A binder to this site had to cover a β-strand surface and its neighbouring loops, where hydrophobic side chains lay among charged and polar ones. The chemical problem was to bury the greasy groups without leaving the polar ones short of partners. The target was a T9SS type A sorting domain-containing protein from Kaistella carnis, possibly just one domain of it.

Target sequence: MQITQSVLAVSDSQKSQVSVYPNPTSDFIKIQNVKELQNVRIFDMSGKIVNETSSSHIDVRNLSAGQYILNIYSGNEVISRKFIKK

Starting nanobody (VHH): QVQLVESGGGLVQAGGSLRLSCAASGFTFIILEMAWYRQAPGKEREWVAAISSREGLTRYADSVKGRFTISRDNAKNTVYLQMNSLKPEDTAVYYCNVFELLPDGELRYYWGQGTQVTVSA

Folding the sequences together gives this model.
């Protein structure tokens, strides 16, 4: 018997209001509606961490244009969001 | 198909140690991060530790920092949790968690079935 996988724990439904803006962006992103922000990791599409910070206001001017993934560590959960850098 | 196989749980006295393992397989693209969570009876599931796949960068919940160590074997997509100085408050089901980026840009989390850790006073 194979381990049956739950596909969705990337975003908790209780945290569905967590947002990242502006999207797309050129300069900065801001994380809104997150409680107890502990940490943020930003991954590029190759899976490389390109930024890690504890701030909800994040300078992204140095990122190449493309799609990125945020993992947002908030209290007892991790919430994932995507954004586009121009 | 994705498989997560957890092992290493058990009964231990306070002050003791356990080492959990989780072997992950069947992923189609990139594993971004591997992690451990736990859930005690009547409590919410809580994050314990995480390790990034490419860089091996670790993070820990404050309640376990200094006592638990997450590590991984890159070649086998296996993550470990070394638990030292165990306390009764660490009693919980421990779940392996893997975060995958799929080729089409979709993000998926996968959970194991959990392994019981019981720490007696």
């Amino acid at each position: 018997m194979q381990i049956t996988q739950s596909v969705l724990a990337v975003s908790d439904s209780q945290k569905s209001q967590v947002s990242v803006y502006p999207n797309p962006t050129s300069d900065f992103i801001k994380i809104q509606n997150v409680k107890e922000l502990q940490n943020v990791r930003i991954f590029d599409m190759s899976g490389k961490i390109v930024n890690e910070t504890s701030s909800s206001h994040i300078d992204v001017r140095n990122l190449s244009a493309g799609q990125y993934i945020l993992n947002i560590y908030s209290g007892n959960e991790v919430i994932s969001r995507k954004f586009i850098k121009k | 198909q994705v498989q997560l196989v957890e092992s290493g749980g058990g009964l231990v006295q306070a002050g003791g140690s356990l080492r959990l393992s989780c072997a992950a397989s069947g992923f189609t693209f990139i594993i971004l991060e591997m992690a451990w969570y736990r859930q005690a009876p009547g409590k919410e599931r809580e994050w314990v530790a995480a390790i990034s796949s490419r860089e091996g960068l670790t993070r820990y919940a404050d309640s376990v920092k200094g006592r638990f160590t997450i590590s991984r074997d890159n070649a086998k997509n296996t993550v470990y949790l070394q638990m030292n100085s165990l306390k009764p408050e660490d009693t919980a089901v421990y779940y392996c968690n893997v975060f995958e980026l799929l080729p089409d840009g979709e993000l998926r989390y996968y959970w194991g079935q959990g392994t019981q850790v019981t720490v007696s006073a």

Numbering ran sequentially along each chain, with no antibody scheme. All structures were models, and the effects on binding were predicted by evaluating those models, not measured. Each mutant was compared with the parent sequence, meaning the best design up to that point. Changes always refer to the binder.

With L32→H in CDR1 and G105→F in CDR3, predicted affinity fell sharply. L32 had rested against target F43 and G47, while the G105 backbone had hydrogen-bonded to target K82. The mutant could not be placed reliably. A polar histidine may have suited the hydrophobic spot poorly, but the two changes could not be separated.

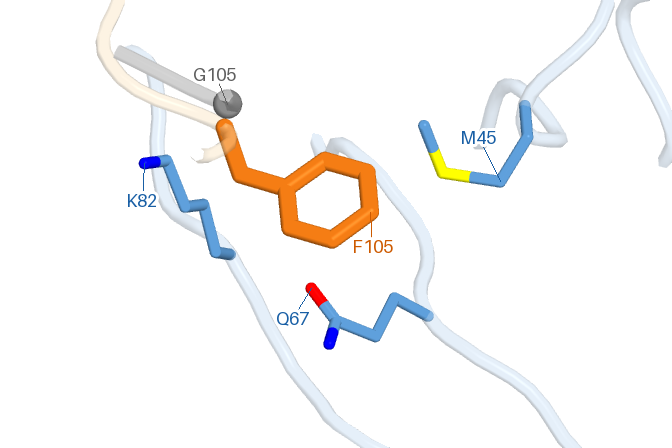
G105→F near target M45, Q67 and K82, with the old side chain in gray, the new one in orange and target residues in blue. Each close-up shows one of several predicted models, with close polar atoms joined by dashes; the text follows the consensus of the predictions, so the two can differ.

Y109→H in CDR3 came out about level in the prediction. The tyrosine had leaned on target V10, whereas the histidine only grazed target S80. Elsewhere, binder L32 reached target I69 and binder E33 gained a hydrogen bond to target N71. The V10 contact seemed dispensable, but the parent was kept.

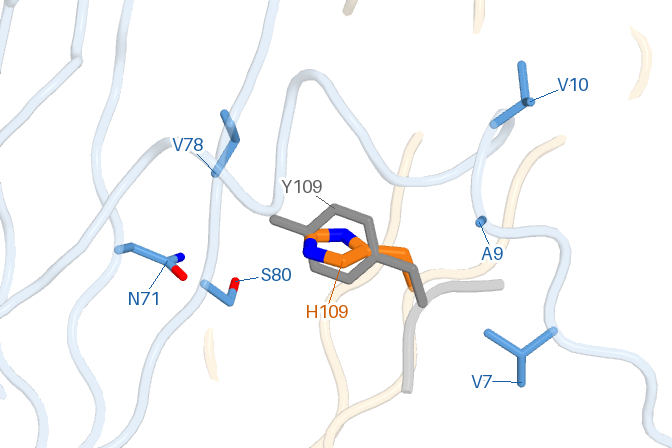
Y109→H with target V7, A9, V10, N71, V78 and S80.

The mutant carrying E33→N in CDR1 and F99→D in CDR3 underperformed badly in silico. E33 had formed a salt bridge with target R41 and a hydrogen bond to target Y73, and F99 had covered target I69, N71 and S80. No dependable complex emerged. Removing one carboxylate from its partner and placing another beside an isoleucine could both have been costly.

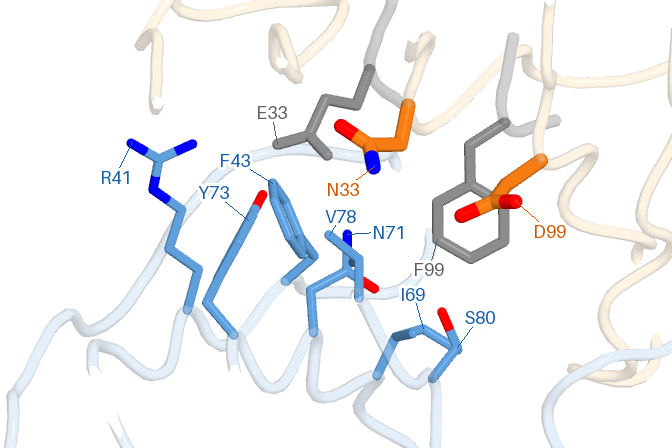
E33→N and F99→D with target R41, F43, I69, N71, Y73, V78 and S80.

Y110→L in CDR3 raised predicted affinity and was carried forward. The tyrosine had merely brushed target S6, and the leucine did the same to target V7, so local contacts explained little. The gain may have come from resettling: binder L32 met target I69, binder E33 bonded to target N71 and framework W47 reached target V78, although framework E44 lost its hydrogen bond to target N76.

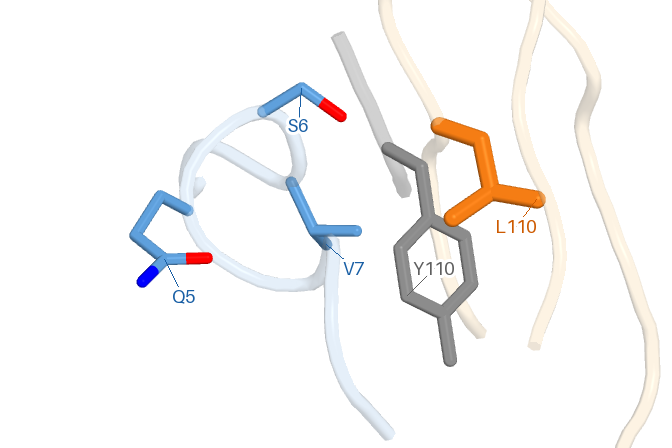
Y110→L beside target Q5, S6 and V7.

Combining E33→Y with R54→Y in CDR2 put the mutant far behind in the prediction. E33 had engaged target R41, N71 and Y73, while R54 had hydrogen-bonded to target S46 and lain along target G47 and K48. The binding mode became uncertain, plausibly because neither tyrosine could reproduce the interactions of the charged residue it replaced.

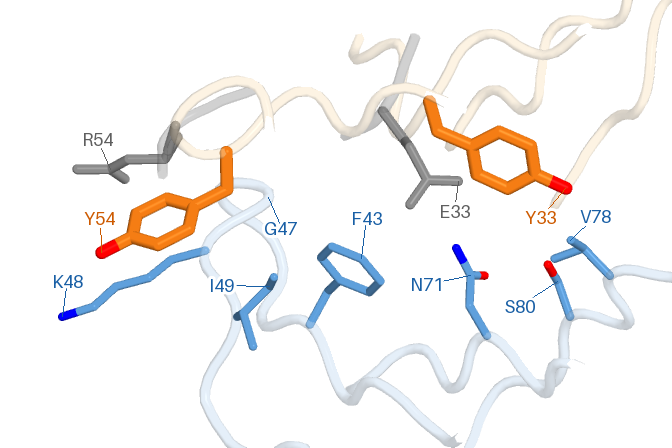
R54→Y and E33→Y with target F43, G47, K48, I49, N71, V78 and S80.

Predicted affinity dropped steeply with E33→G plus L101→Y in CDR3. Glycine had no side chain to offer target R41, N71 or Y73, and tyrosine might have crowded the place where L101 had nestled against target M45 and I69. Without a trustworthy model of the complex, either explanation remained possible.

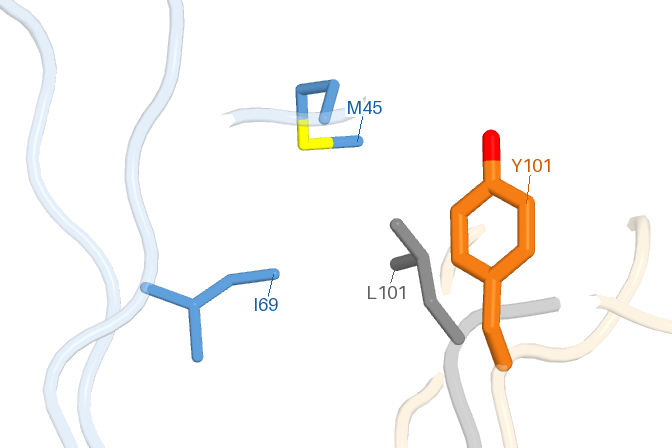
L101→Y near target M45 and I69, with the mutant laid onto the earlier design's pose.

The CDR2 pair S52→T and E55→G finished far behind its parent in the prediction. Threonine added target R41 and F43 to the serine's contact with target I49, but glycine lost the glutamate's packing and hydrogen bond at I49. Binder L57 picked up I49, and binder R59 left target Y73. A more flexible loop or crowding by the branched threonine could have outweighed the new contacts.

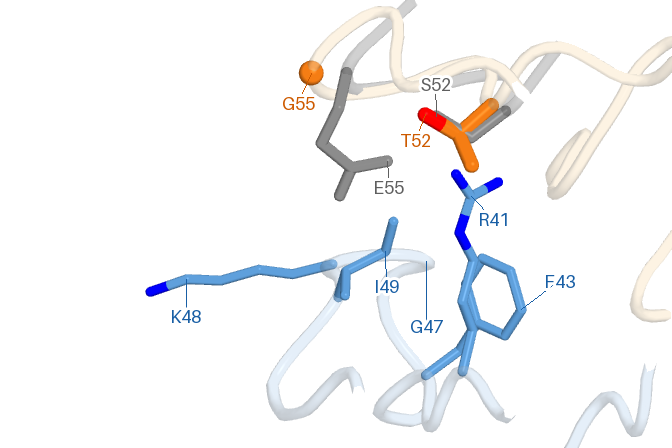
S52→T and E55→G with target R41, F43, G47, K48 and I49.

On its own, R54→E caused a large fall in predicted affinity. Arginine had hydrogen-bonded to both the backbone and side chain of target S46, while glutamate only skimmed target G47 and K48. Even with that lysine nearby, no salt bridge formed. This loop apparently favored a long hydrogen-bond donor over a shorter acid.

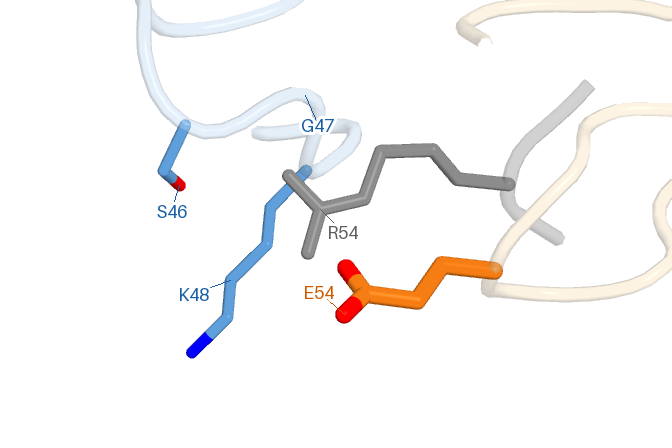
R54→E beside target S46, G47 and K48.

S52→E together with L107→R in CDR3 underperformed by a wide margin in silico. S52 had sat against target I49, and L107 against target I69 and K82. No convincing arrangement was found for the mutant. Both changes put long, charged side chains beside isoleucines, and the arginine might also have been repelled by K82.

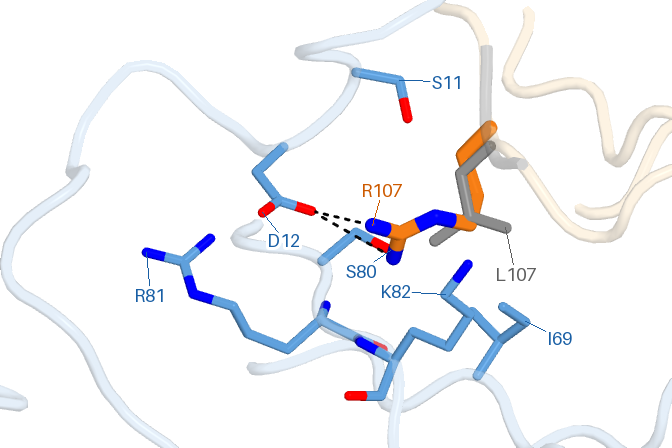
L107→R with target S11, D12, I69, S80, R81 and K82.

With I30→V in CDR1 and G105→W, the mutant came out ahead in the prediction and became the parent. Valine loosened the isoleucine's contact with target S46. Tryptophan kept the backbone hydrogen bond to target K82 and spread over target M45, Q67, I69, K82, F83 and I84, while binder E106 gained a salt bridge to K82.

Burying that largely hydrophobic patch was the likeliest benefit, though the change was not tested alone. Room for an aromatic ring here also cast more suspicion on L32→H in the earlier mutant with G105→F.

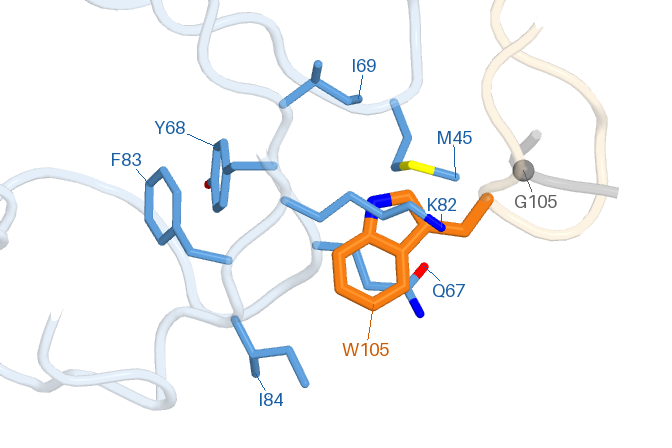
G105→W with target M45, Q67, Y68, I69, K82, F83 and I84.

T58→Q in CDR2 outperformed the parent in silico and was retained. Threonine and glutamine both made only glancing contact with target R41, so the contacts did not account for the improvement.

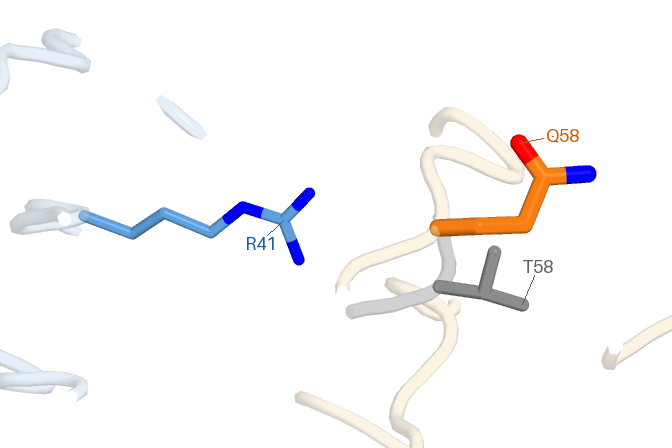
T58→Q beside target R41.

Predicted affinity rose with F99→L and Y109→H, and both entered the parent sequence. Leucine gave up the phenylalanine's contact with target I69 and only brushed target N71 and S80. Histidine lost the hydrogen bond that Y109 had by then made to S80, and lay lightly against target L8.

Elsewhere, the binder Q58 backbone bonded to target R41, framework D62 bonded to target Q38, and framework E44 escaped the like charge of target E77. Binder W105 lost contact with target I69, and binder L107 with target K82. Smaller side chains may have let the whole nanobody seat better. Y109→H had been neutral earlier, hinting at a role for F99→L, but that was in a different parent.

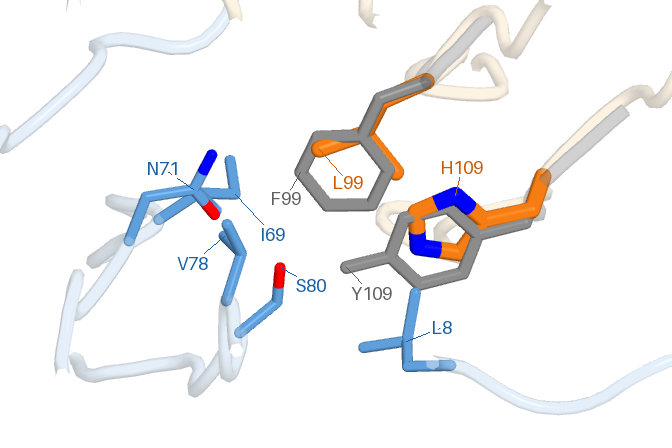
F99→L and Y109→H with target L8, I69, N71, V78 and S80.

V30→L with L99→V sent predicted affinity sharply down. The new leucine pressed against target S46, which V30 had only skimmed, while position 99 stayed in faint contact with target N71 and S80. Binder L32 lost target G47, and binder E46 and Q58 lost hydrogen bonds to target N76 and R41. New bonds from framework Y37 and E44 to target V78 and N76 suggested a shifted fit, with neither change clearly responsible.

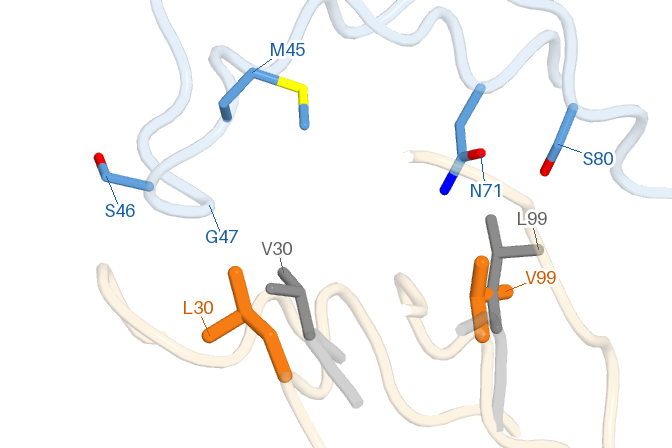
V30→L and L99→V with target M45, S46, G47, N71 and S80, the old binder laid onto the new pose.

S52→D and R59→Q, both in CDR2, left predicted affinity essentially unchanged and were not adopted. Aspartate still met target I49, and glutamine kept target N39 and Y73 while dropping target R41. Binder D62 lost its bond to target Q38, and binder E55 let go of target I49. Losing that E55 contact was therefore unlikely to be the whole explanation for the mutant with E55→G.

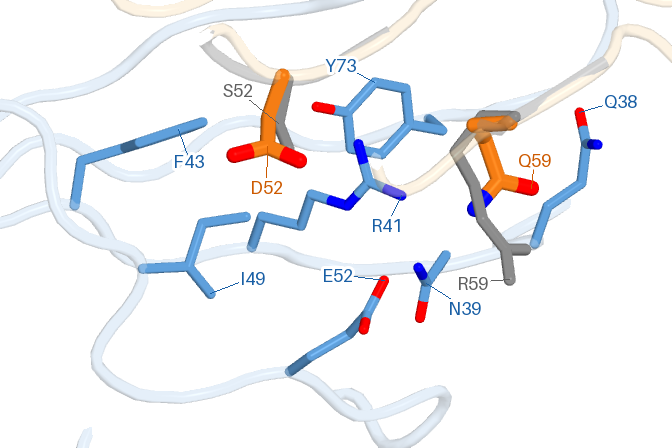
R59→Q and S52→D with target Q38, N39, R41, F43, I49, E52 and Y73.

The prediction placed E33→I with E55→Q far behind the parent. Glutamine preserved the packing and hydrogen bond at target I49, although binder S52 lost touch with that residue. Isoleucine traded the glutamate's polar links to target R41, N71 and Y73 for contact with target F43, making position 33 the more probable source of the loss.

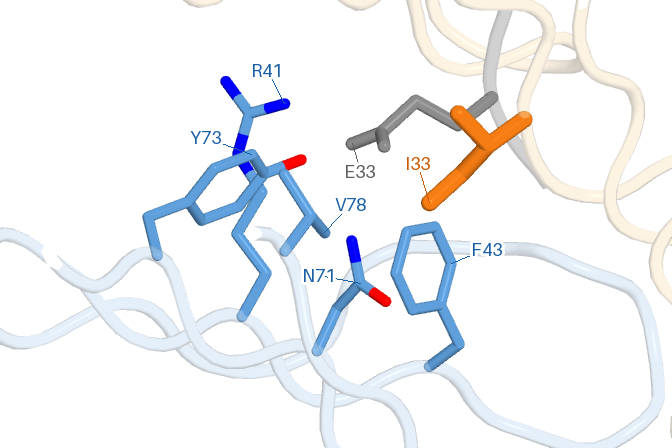
E33→I with target R41, F43, N71, Y73 and V78.

E33→Y alone underperformed heavily in silico. The ring lay against target N71 and V78, but the salt bridge to target R41 and the hydrogen bonds to target N71 and Y73 were gone, as was the contact between binder S52 and target I49. This isolated change showed that position 33 mattered, most likely because one carboxylate could satisfy that whole polar cluster.

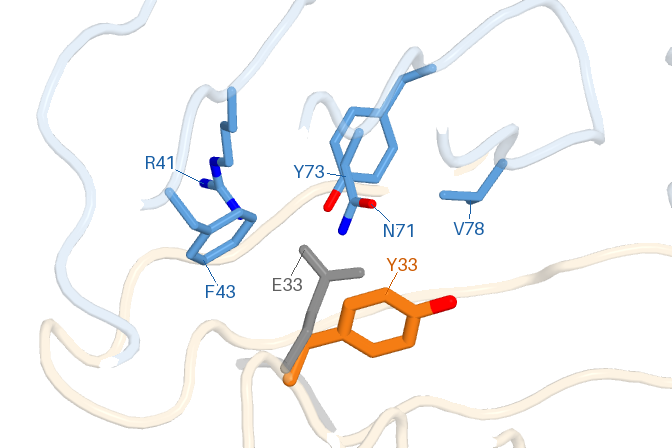
E33→Y with target R41, F43, N71, Y73 and V78.

A large drop in predicted affinity followed E33→R with R59→N. The first change set a positive charge where glutamate had paired with target R41, and the second shortened a side chain that had stretched across target N39, R41 and Y73. The mutant found no credible docking position. Charge repulsion was a reasonable suspect, though asparagine may have contributed.

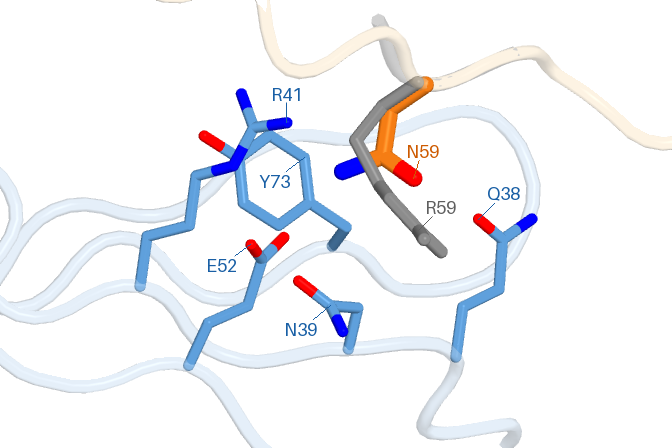
R59→N near target Q38, N39, R41, E52 and Y73, with the mutant laid onto the earlier design's pose.

L32→I plus L107→F came out far behind in the prediction. Isoleucine kept target F43 but lost the leucine's contacts with target G47 and I69. Phenylalanine retained I69 and added target S80 and K82. Shape seemed to matter as well as hydrophobicity, whether the trouble was branching at position 32 or bulk at 107.

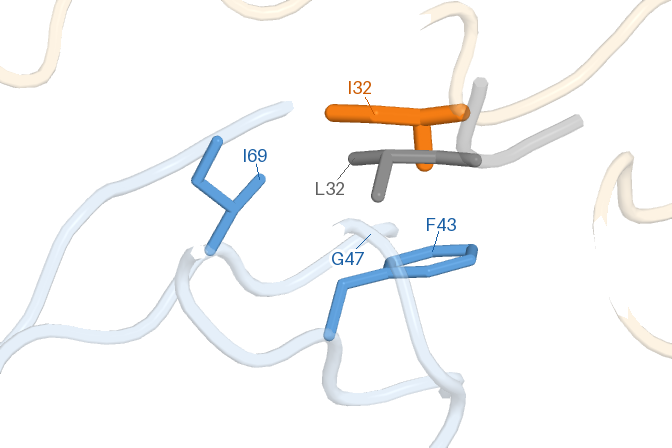
L32→I with target F43, G47 and I69.

With L99→H and L107→P, predicted affinity fell a long way. Histidine hydrogen-bonded to target N71 and S80, which leucine had hardly reached, and proline added target K82 to the contact with target I69. However, binder W105 lost its packing and backbone bond at K82, binder D62 lost target Q38, and binder E44 again approached target E77. Proline may have distorted CDR3, or the histidine's bonds may not have repaid its loss of water.

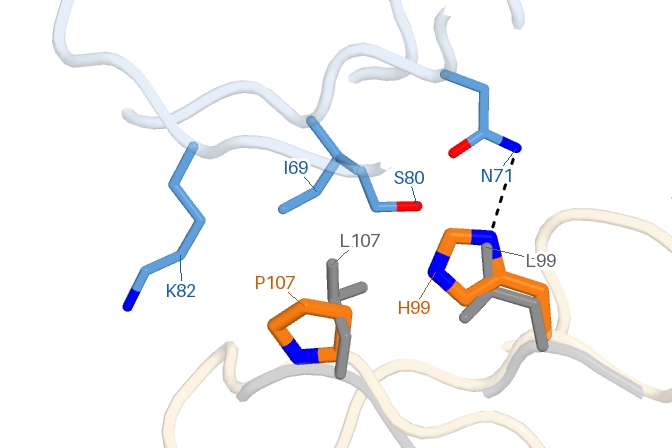
L99→H and L107→P with target I69, N71, S80 and K82.

The best design overall carried I30→V, T58→Q, F99→L, G105→W, Y109→H and Y110→L. It came out far ahead of the starting nanobody in the prediction, with a confidently modelled interface.

Final sequence: QVQLVESGGGLVQAGGSLRLSCAASGFTFVILEMAWYRQAPGKEREWVAAISSREGLQRYADSVKGRFTISRDNAKNTVYLQMNSLKPEDTAVYYCNVLELLPDWELRHLWGQGTQVTVSA

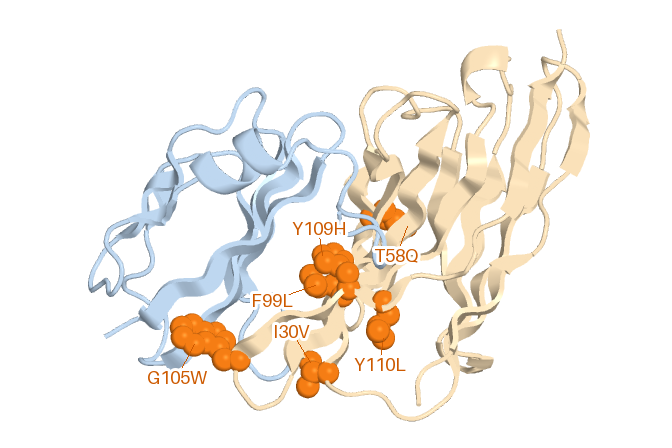
The whole final complex, with the target in pale blue, the binder in pale orange and side chains that differ from the start as orange spheres.

For this target, the predictions favored a glutamate at binder position 33, facing target R41, N71 and Y73, and an arginine at 54, donating a hydrogen bond to the target S46 backbone. These had the clearest support, since single changes at either were very costly. Paired changes also pointed to leucines at 32, 101 and 107 over the hydrophobic surface of target F43, M45 and I69. They favored tryptophan at 105 across target M45, F83 and I84, with its backbone and the neighbouring E106 holding target K82. Framework E46 and W47 added contacts around target N76 but were never varied.

The predictions accepted smaller side chains at binder positions 30, 99, 109 and 110, and some polar substitutions in CDR2. They disfavored every mutant that removed E33 or R54, put polar or charged groups in place of the leucines at 32, 101 or 107, or introduced proline at 107. Extra contacts at a changed residue did not ensure a better predicted result when established ones were lost elsewhere.